A small greasy patch surrounded by charges of both signs is an awkward thing to bind. On the helices of our target, an HPt domain-containing protein from an unclassified Mortierella, leucine, phenylalanine and alanine lie beside acidic side chains and an arginine. A binder has to cover the nonpolar surface while compensating the polar groups for any water they lose.

The target sequence is: MDDEDEFSKNLVHNYFEQAQSAFDDMDAAMSSSDLAALSRLGHFLKGSSAQLGVLKVKASCEKLQYYGQGKDAQGQHSHISNEEAEKQIRILLVQMRREYDEAESYLRDFYREESPLSQE

Our starting binder is this nanobody: QVQLQESGGGLVQAGDSLRLSCTTSGSALIGRSMGWFRQAPGEEREFGASISDDGSTNYADSVKGRFTISRDNAKNTVYLQMNSLKAEDTAVYYCAAFGIVGGVGEDGVNYWGQGTQVTVSS

Predicted structure:
């Protein structure tokens, strides 16, 4: 077995764990209307996604970061209300989760990883 | 949804030791600082100990030297070893999961356990 392949599998597995943790915290932040926390979480997952080249999730995380700062999807000030930002973020999180699921499926196939649930 | 389950509480005598466990759901420990807070009857909940994802620890002065926090990421479990227990340690002990971003004070806690009672009699 190539040592580089083993290292890459571990990096990808850590990403899966990090992403799920971030999504859980995003749900909590939505429940408390904590836009600042959502912006920080977007920044965090953007970095993790960029490291692995998961570009769709990275782009959606950037939008989340901007919405959490009261900006539009392009990072420009738009004078949107907190309620409008929350509405856009709810839509974005649905899209982001779908993009993540696609990336996870691709990465598991590439590294021949089995879903943890498949063995139970 | 991050879920935390404490165990190991009970009634002990002063001078005894007790070990609390907190099992977390799924991968909840990954990338998170974890902690233990406690609330004595009639008092506000107070910080006891925390442990970062890299293993760095911090303790309240009242427990330093007697309590040890540890984590086992493979078992999704955080422990609090409590030695040389005193009557003043009587409290409900809460496991806490801090947000993956932000501070480790009480305001930085995103998820709380239900609490486990520790009672220390003389």
């Amino acid at each position: 077995m190539d040592d580089e392949d083993e290292f890459s599998k571990n990096l990808v597995h850590n990403y899966f764990e990090q992403a799920q943790s971030a999504f859980d915290d995003m749900d909590a932040a939505m429940s408390s209307s904590d836009l600042a926390a959502l912006s920080r979480l977007g920044h965090f997952l953007k970095g993790s996604s960029a490291q692995l080249g998961v570009l769709k999730v990275k782009a959606s995380c950037e939008k989340l970061q901007y919405y959490g700062q009261g900006k539009d999807a392009q990072g420009q000030h738009s004078h949107i209300s907190n309620e409008e930002a929350e509405k856009q973020i709810r839509i974005l999180l649905v899209q982001m989760r779908r993009e993540y699921d696609e990336a996870e499926s691709y990465l598991r196939d590439f590294y021949r990883e089995e879903s943890p649930l498949s063995q139970e | 949804q991050v879920q935390l389950q404490e165990s190991g509480g009970g009634l002990v005598q002063a001078g005894d030791s007790l070990r609390l466990s907190c099992t977390t759901s799924g991968s909840a420990l990954i990338g998170r600082s974890m902690g233990w807070f406690r609330q004595a009857p009639g008092e506000e909940r107070e910080f006891g100990a925390s442990i970062s994802d890299d293993g760095s620890t911090n303790y309240a002065d009242s427990v330093k030297g007697r309590f040890t926090i540890s984590r086992d990421n493979a078992k999704n479990t955080v422990y609090l070893q409590m030695n040389s227990l005193k009557a003043e340690d009587t409290a409900v002990y809460y496991c806490a999961a801090f947000g993956i971003v932000g501070g480790v004070g009480e305001d930085g806690v995103n998820y709380w356990g239900q609490g486990t009672q520790v009672t220390v009699s003389s």

Every structure here is a computer prediction, and every outcome is calculated from its interface rather than measured. Residues are numbered sequentially along each chain, without an antibody scheme. All changes are in the binder, and each variant is built on and compared with the best design so far, which we call the template.

## Variant 1

We begin with Asp53 to Ser in CDR2, plus Val101 to Glu and Asn110 to Arg in CDR3. Computed binding goes up. Val101 lay against the target's Arg40, Leu41 and Phe44, whereas Glu101 concentrates on Arg40 and adds a backbone hydrogen bond. Arg110 turns a glancing contact with target Asp25 into a salt bridge, although binder Tyr111 loses its hydrogen bond there. Position 53 has no lasting contact either way. Better charge matching is a plausible cause, but we cannot divide the credit, and all three changes enter the template.

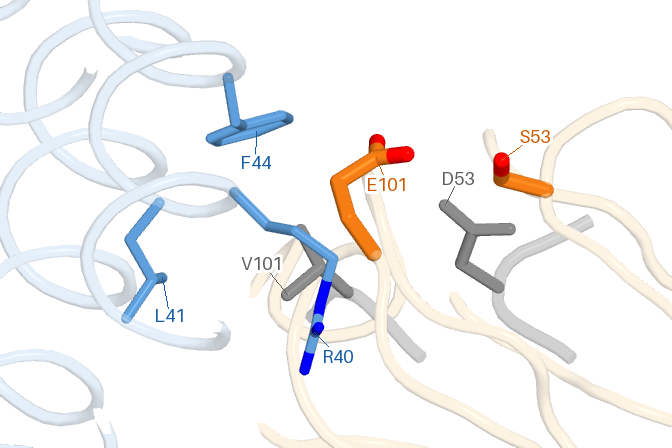
Val101 to Glu and Asp53 to Ser, with old side chains gray, new ones orange, and target Arg40, Leu41 and Phe44 blue. These views use one predicted model apiece and draw its polar contacts as dashes; a bond that most other predictions lack is treated as absent in the text.

## Variant 2

Changing Gly99 to Ala sends computed binding sharply down. This CDR3 glycine only grazes target Asp25, yet with one extra methyl group the binder can no longer be placed reliably. Perhaps space is tight, or the loop needs a backbone shape that glycine adopts most easily.

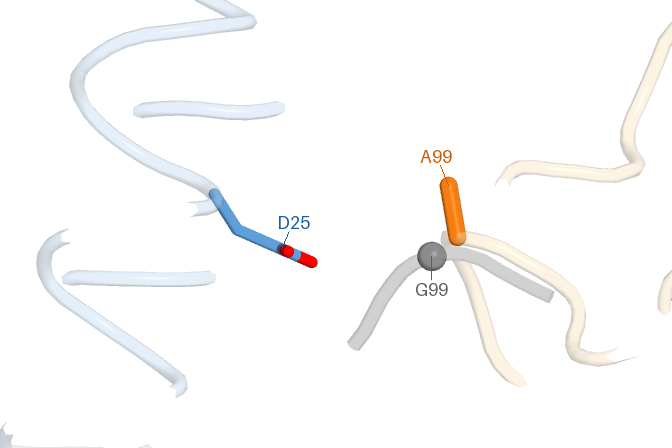
Gly99 to Ala, overlaid on the template's pose beside target Asp25.

## Variant 3

With Gly99 to Leu, computed binding again goes far down. The light touch on target Asp25 gives way to an uncertain complex. Small and large replacements both fail, which suggests that having no side chain is what counts. We keep glycine.

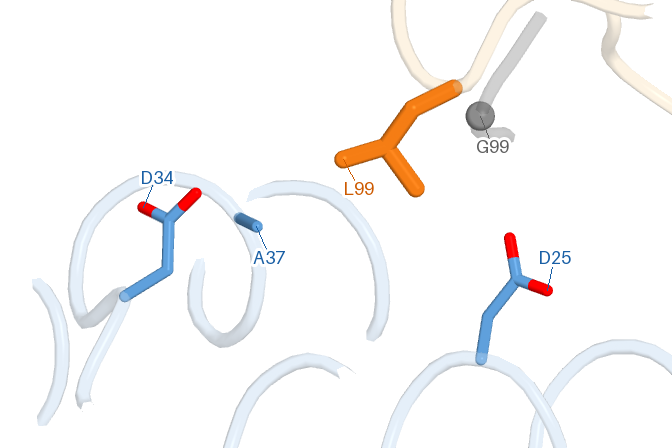
Gly99 to Leu in the template's pose, near target Asp25, Asp34 and Ala37.

## Variant 4

Next door we change Ile100 to Asn, and computed binding drops steeply. Isoleucine nestles among target Ser21, Ala22, Asp25, Leu41 and Phe44, with a backbone hydrogen bond to Asp25. Asparagine yields no dependable arrangement, probably because its polar amide is costly to bury in this largely nonpolar spot.

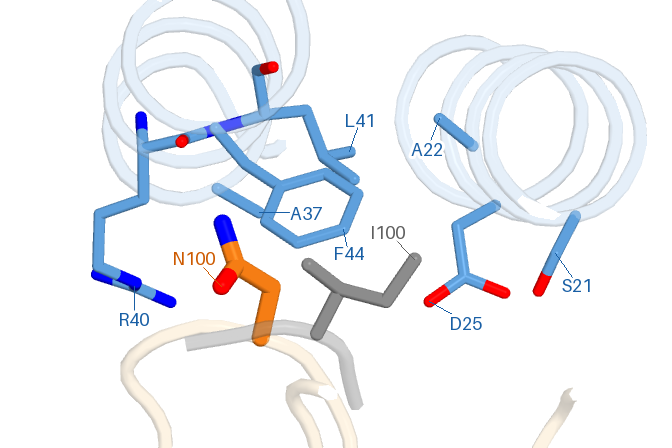
Ile100 to Asn, superimposed on the template among target Ser21, Ala22, Leu41 and Phe44.

## Variant 5

Now we combine Gly26 to Lys and Arg32 to Tyr, both in CDR1, with Ile100 to Val. Computed binding goes down a long way, and the binder's placement is unresolved. In the template, Gly26 skims target Glu17, Arg32 bonds to target Ser21 and Asp25, and Ile100 covers the nonpolar patch. Tyrosine cannot replace the salt bridge to Asp25, but any of the three changes could be responsible.

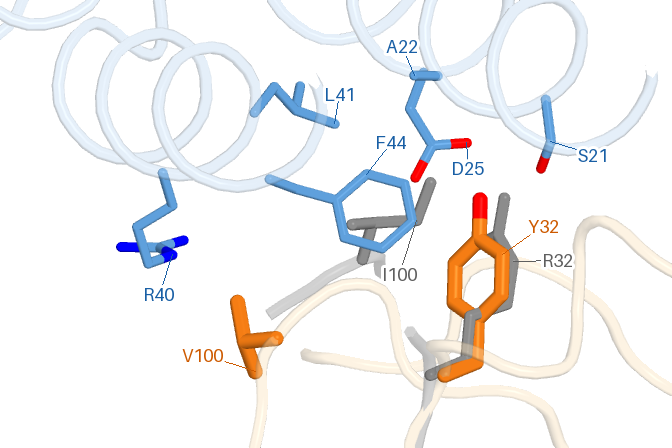
Ile100 to Val and Arg32 to Tyr in the template's pose, with target Ser21, Asp25 and Phe44.

## Variant 6

Take Ile100 to Val alone, and computed binding goes up. Valine, one carbon smaller, retains target Ala22 and Phe44 and the backbone hydrogen bond to Asp25. The binder shifts, bringing its Glu101 against target Leu41, while CDR1 gives up hydrogen bonds to target Glu17 and Ser21. Some like charges also draw closer, so the contacts do not fully explain the gain, though valine may simply sit more comfortably.

Val100 joins the template. The previous loss now points toward the changes at 26 and 32, alone or in combination with valine.

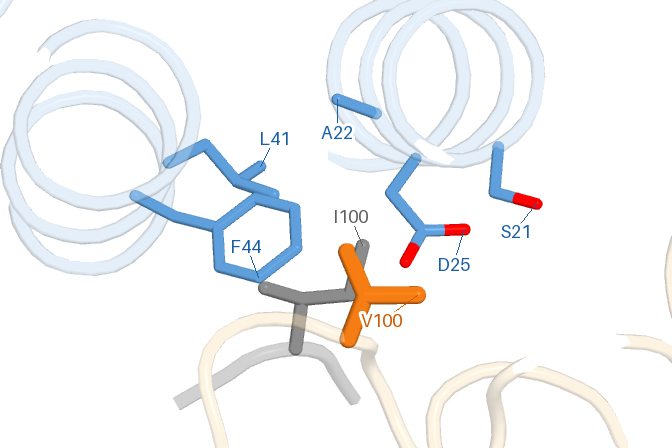
Ile100 to Val, with target Ser21, Ala22, Asp25, Leu41 and Phe44.

## Variant 7

Ser27 to Gly, Arg32 to Pro and Val100 to Leu together bring computed binding far down. Ser27 was only brushing target Ser21, but Arg32 paired with target Asp25, and Val100 rested on target Ala22 and Phe44. No trustworthy complex emerges. Proline removes a charge and restricts the backbone, while leucine may crowd the patch, and we cannot separate these effects.

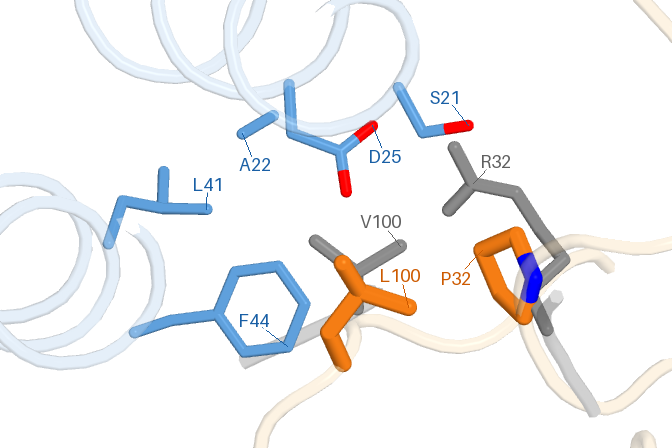
Val100 to Leu and Arg32 to Pro, overlaid on the template near target Ala22, Asp25 and Phe44.

## Variant 8

Ser52 to Asp leaves computed binding essentially level. Neither side chain makes a persistent contact from this CDR2 position, which fits the indifference to an added charge. The template stays as it is.

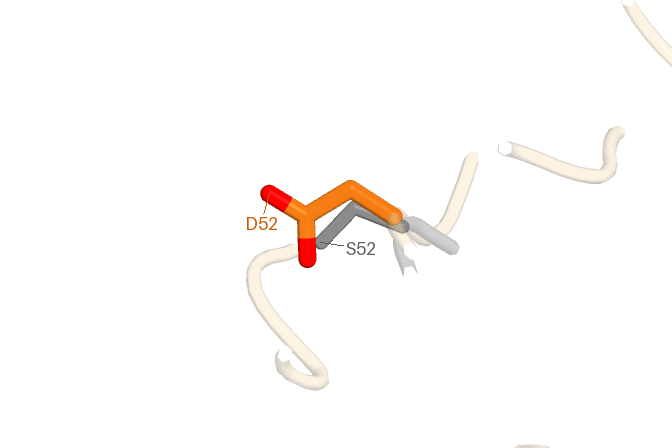
Ser52 to Asp, with no target residue near enough to draw.

## Variant 9

When we pair Glu101 to Tyr with Arg110 to Lys, computed binding goes down heavily. Glu101 lay against target Arg40 and Leu41, and Arg110 against target Ala28. Each also sat near a like charge on the target, Asp25 and Arg40 respectively. The new contacts cannot be assigned with confidence. Tyrosine trades charge for bulk, and lysine lacks arginine's flat, hydrogen-bonding head, so either could matter.

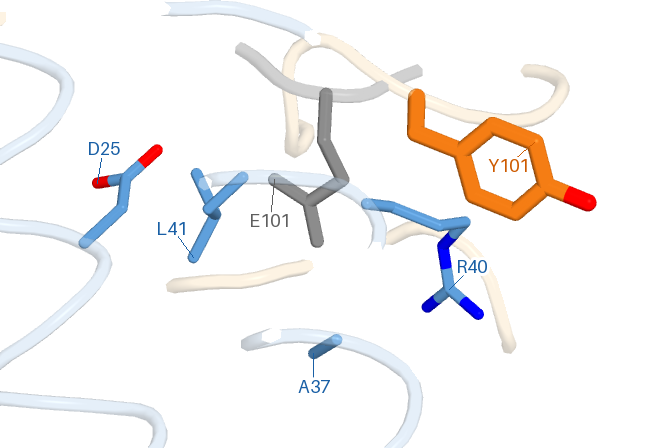
Glu101 to Tyr in the template's pose, with target Asp25, Ala37, Arg40 and Leu41.

## Variant 10

Back in CDR1, we change Ile30 to Lys, and computed binding rises. Like isoleucine in the template, lysine leans on target Glu17, but it adds a backbone hydrogen bond to Ser21. Nearby, binder Ser27 settles against target Ser21 and hydrogen-bonds to Asp24. A long, positive side chain plausibly suits this acidic edge, even though no new salt bridge appears. We carry Lys30 forward.

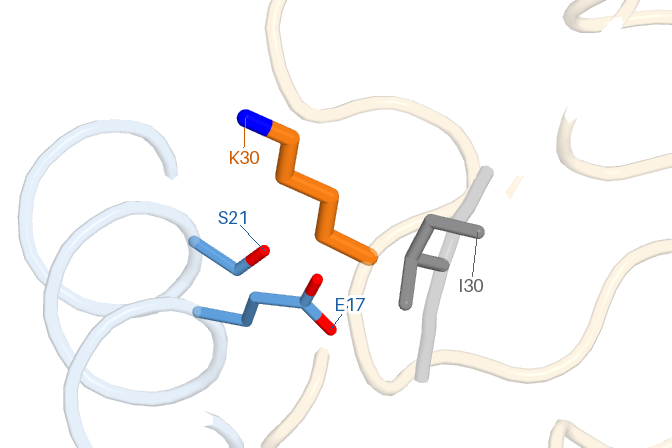
Ile30 to Lys, beside target Glu17 and Ser21.

## Variant 11

This variant carries Ser27 to Leu, Gly99 to Arg and Tyr111 to His. Computed binding goes far down, leaving no credible placement. In the template, Ser27 hydrogen-bonds to target Ser21 and Asp24, while Tyr111 bonds to the target's Asp24 backbone and Asp25 and covers Ala28. Both sets of contacts are at risk, and our earlier results suggest that replacing Gly99 could be enough by itself.

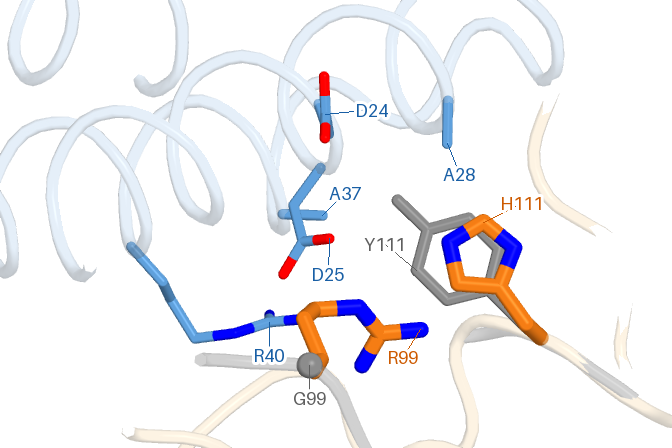
Tyr111 to His and Gly99 to Arg, superimposed on the template near target Asp24, Asp25 and Ala28.

## Variant 12

Arg32 to Thr with Glu101 to Asn produces a large fall in computed binding. The template has salt bridges from Arg32 to target Asp25 and from Glu101 to target Arg40. Short, neutral replacements can form neither, and the binder finds no clear position. Lost charge pairing is a likely cause, though each bridge's share is unknown.

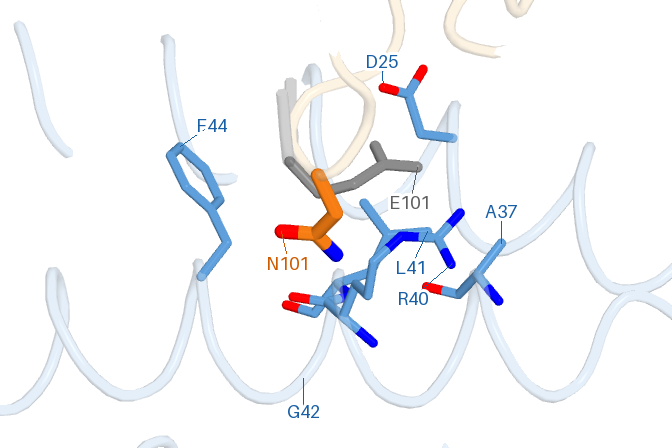
Glu101 to Asn in the template's pose, with target Asp25, Arg40, Leu41 and Phe44.

## Variant 13

Here we make Gly99 to Ala and Val100 to Leu, and computed binding goes sharply down. Valine's fit against target Ser21, Ala22 and Phe44 gives way to an ill-defined complex. Alanine at 99 was already damaging alone, so we learn little about leucine itself.

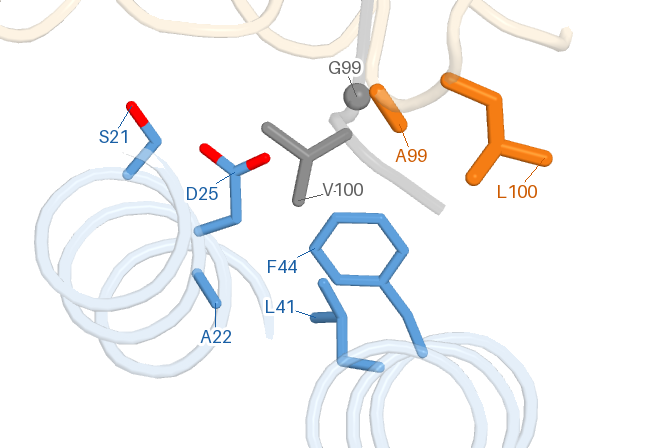
Val100 to Leu and Gly99 to Ala, overlaid on the template beside target Ala22, Asp25 and Phe44.

## Variant 14

Ser52 to Asp returns, accompanied by Asp107 to Ala in CDR3. Computed binding goes up. Neither position holds a steady contact with the target, before or after. Elsewhere, however, binder Lys30 now touches and hydrogen-bonds to target Gln20, and binder Glu101 reaches target Phe44.

The effect looks indirect, perhaps through loop shape. Asp52 alone made little difference on an earlier template, which hints at a role for Ala107, but that change is not isolated. Both enter the template.

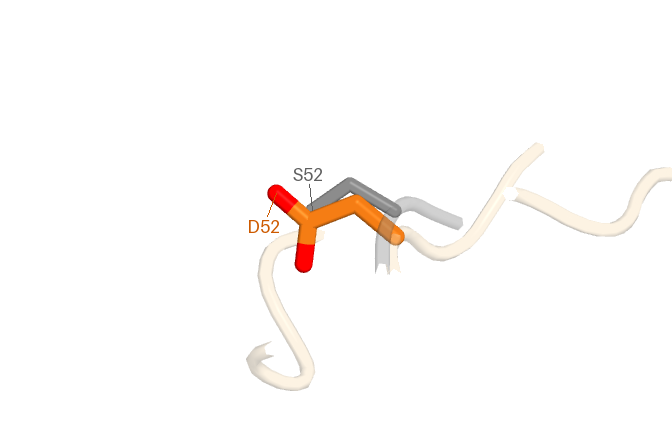
Ser52 to Asp, with no target residue within drawing range.

## Variant 15

Changing Glu101 to Gln drives computed binding far down. Glutamate lay along target Arg40, Leu41 and Phe44 and formed a salt bridge with Arg40. Glutamine has nearly the same shape without the charge, and gives no reliable complex. We can infer that attraction to Arg40 outweighs repulsion from target Asp25. The starting valine managed without a charge, presumably through nonpolar contact that an amide supplies less well.

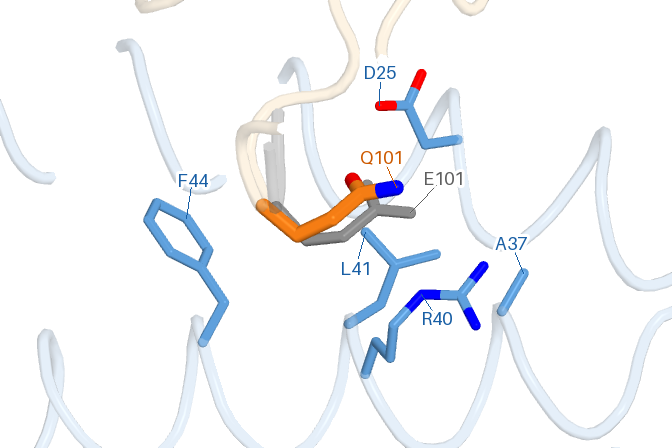
Glu101 to Gln, with target Asp25, Ala37, Arg40, Leu41 and Phe44.

## Variant 16

With Ser27 to His, Arg110 to Lys and Tyr111 to Arg, computed binding goes down steeply. All three original residues meet the target's acidic pair: Ser27 at Asp24, Arg110 at Asp25, and Tyr111 at both. Despite the added positive charge, no convincing fit results. This suggests that shape and hydrogen-bond geometry matter here too, without singling out one change.

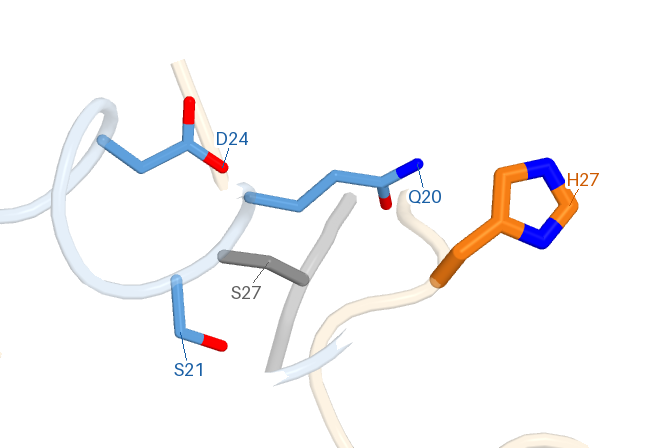
Ser27 to His in the template's pose, near target Gln20, Ser21 and Asp24.

## Variant 17

We try Arg110 to Tyr alongside Tyr111 to Trp, and computed binding plunges. Both old side chains rested against target Asp25, with Tyr111 also hydrogen-bonding to it. The variant loses a positive charge and gains aromatic bulk, which may disturb that arrangement, but its structure is too uncertain to show how.

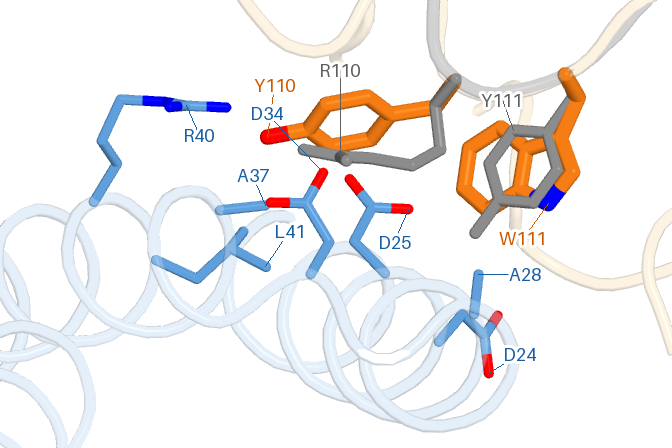
Arg110 to Tyr and Tyr111 to Trp, superimposed on the template with target Asp24, Asp25, Ala28 and Arg40.

## Variant 18

Ser27 to Gln and Lys30 to Thr take computed binding a long way down. Gln27 loses serine's hold on target Ser21 and Asp24. Thr30 merely grazes target Glu17, where lysine engaged Glu17, Gln20 and Ser21. The binder also moves, so that its Val100 leaves target Ser21 and its Glu101 leaves target Phe44. The two CDR1 residues, taken together, seem to help position CDR3.

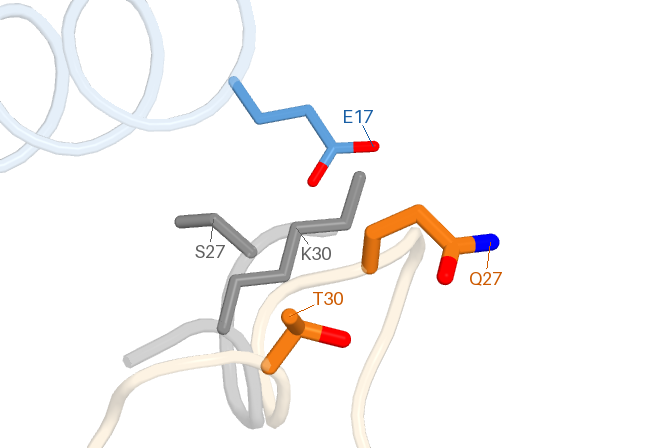
Lys30 to Thr and Ser27 to Gln near target Glu17, with the old binder overlaid on the new pose.

## What the target asks for

Variant 14 is the best design overall, with computed binding far above the start and a confidently predicted interface. It carries Ile30 to Lys, Ser52 to Asp, Asp53 to Ser, Ile100 to Val, Val101 to Glu, Asp107 to Ala and Asn110 to Arg.

Its sequence is: QVQLQESGGGLVQAGDSLRLSCTTSGSALKGRSMGWFRQAPGEEREFGASIDSDGSTNYADSVKGRFTISRDNAKNTVYLQMNSLKAEDTAVYYCAAFGVEGGVGEAGVRYWGQGTQVTVSS

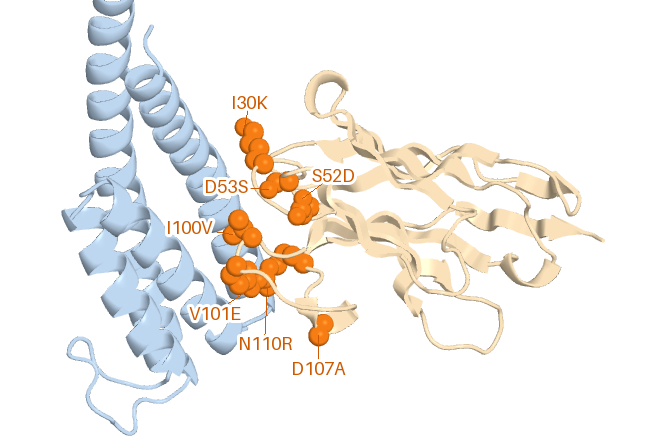
The whole final complex, with the target pale blue, the binder pale orange, and side chains that differ from the start as orange spheres.

At the centre of the interface, the predictions favor three consecutive CDR3 residues: glycine at 99, a compact nonpolar valine at 100 against target Ala22 and Phe44, and a negatively charged glutamate at 101 paired with target Arg40.

Around target Asp25, they favor keeping the binder's Arg32 for its salt bridge, Tyr111 for its ring and hydrogen bonds, and Arg110 alongside, although these positions were only changed in combinations. Along the polar edge, they favor a small hydrogen-bonding serine at binder position 27, facing target Ser21 and Asp24, and a long lysine at 30, reaching target Glu17 and Gln20.

The clearest things to avoid in the binder are a side chain at 99 and a neutral amide at 100 or 101. Combinations that strip out the salt bridges or add bulk near the target's acidic pair also lower computed binding. The predictions favor a small, closely fitted nonpolar centre, with each neighbouring charge met by a suitable partner.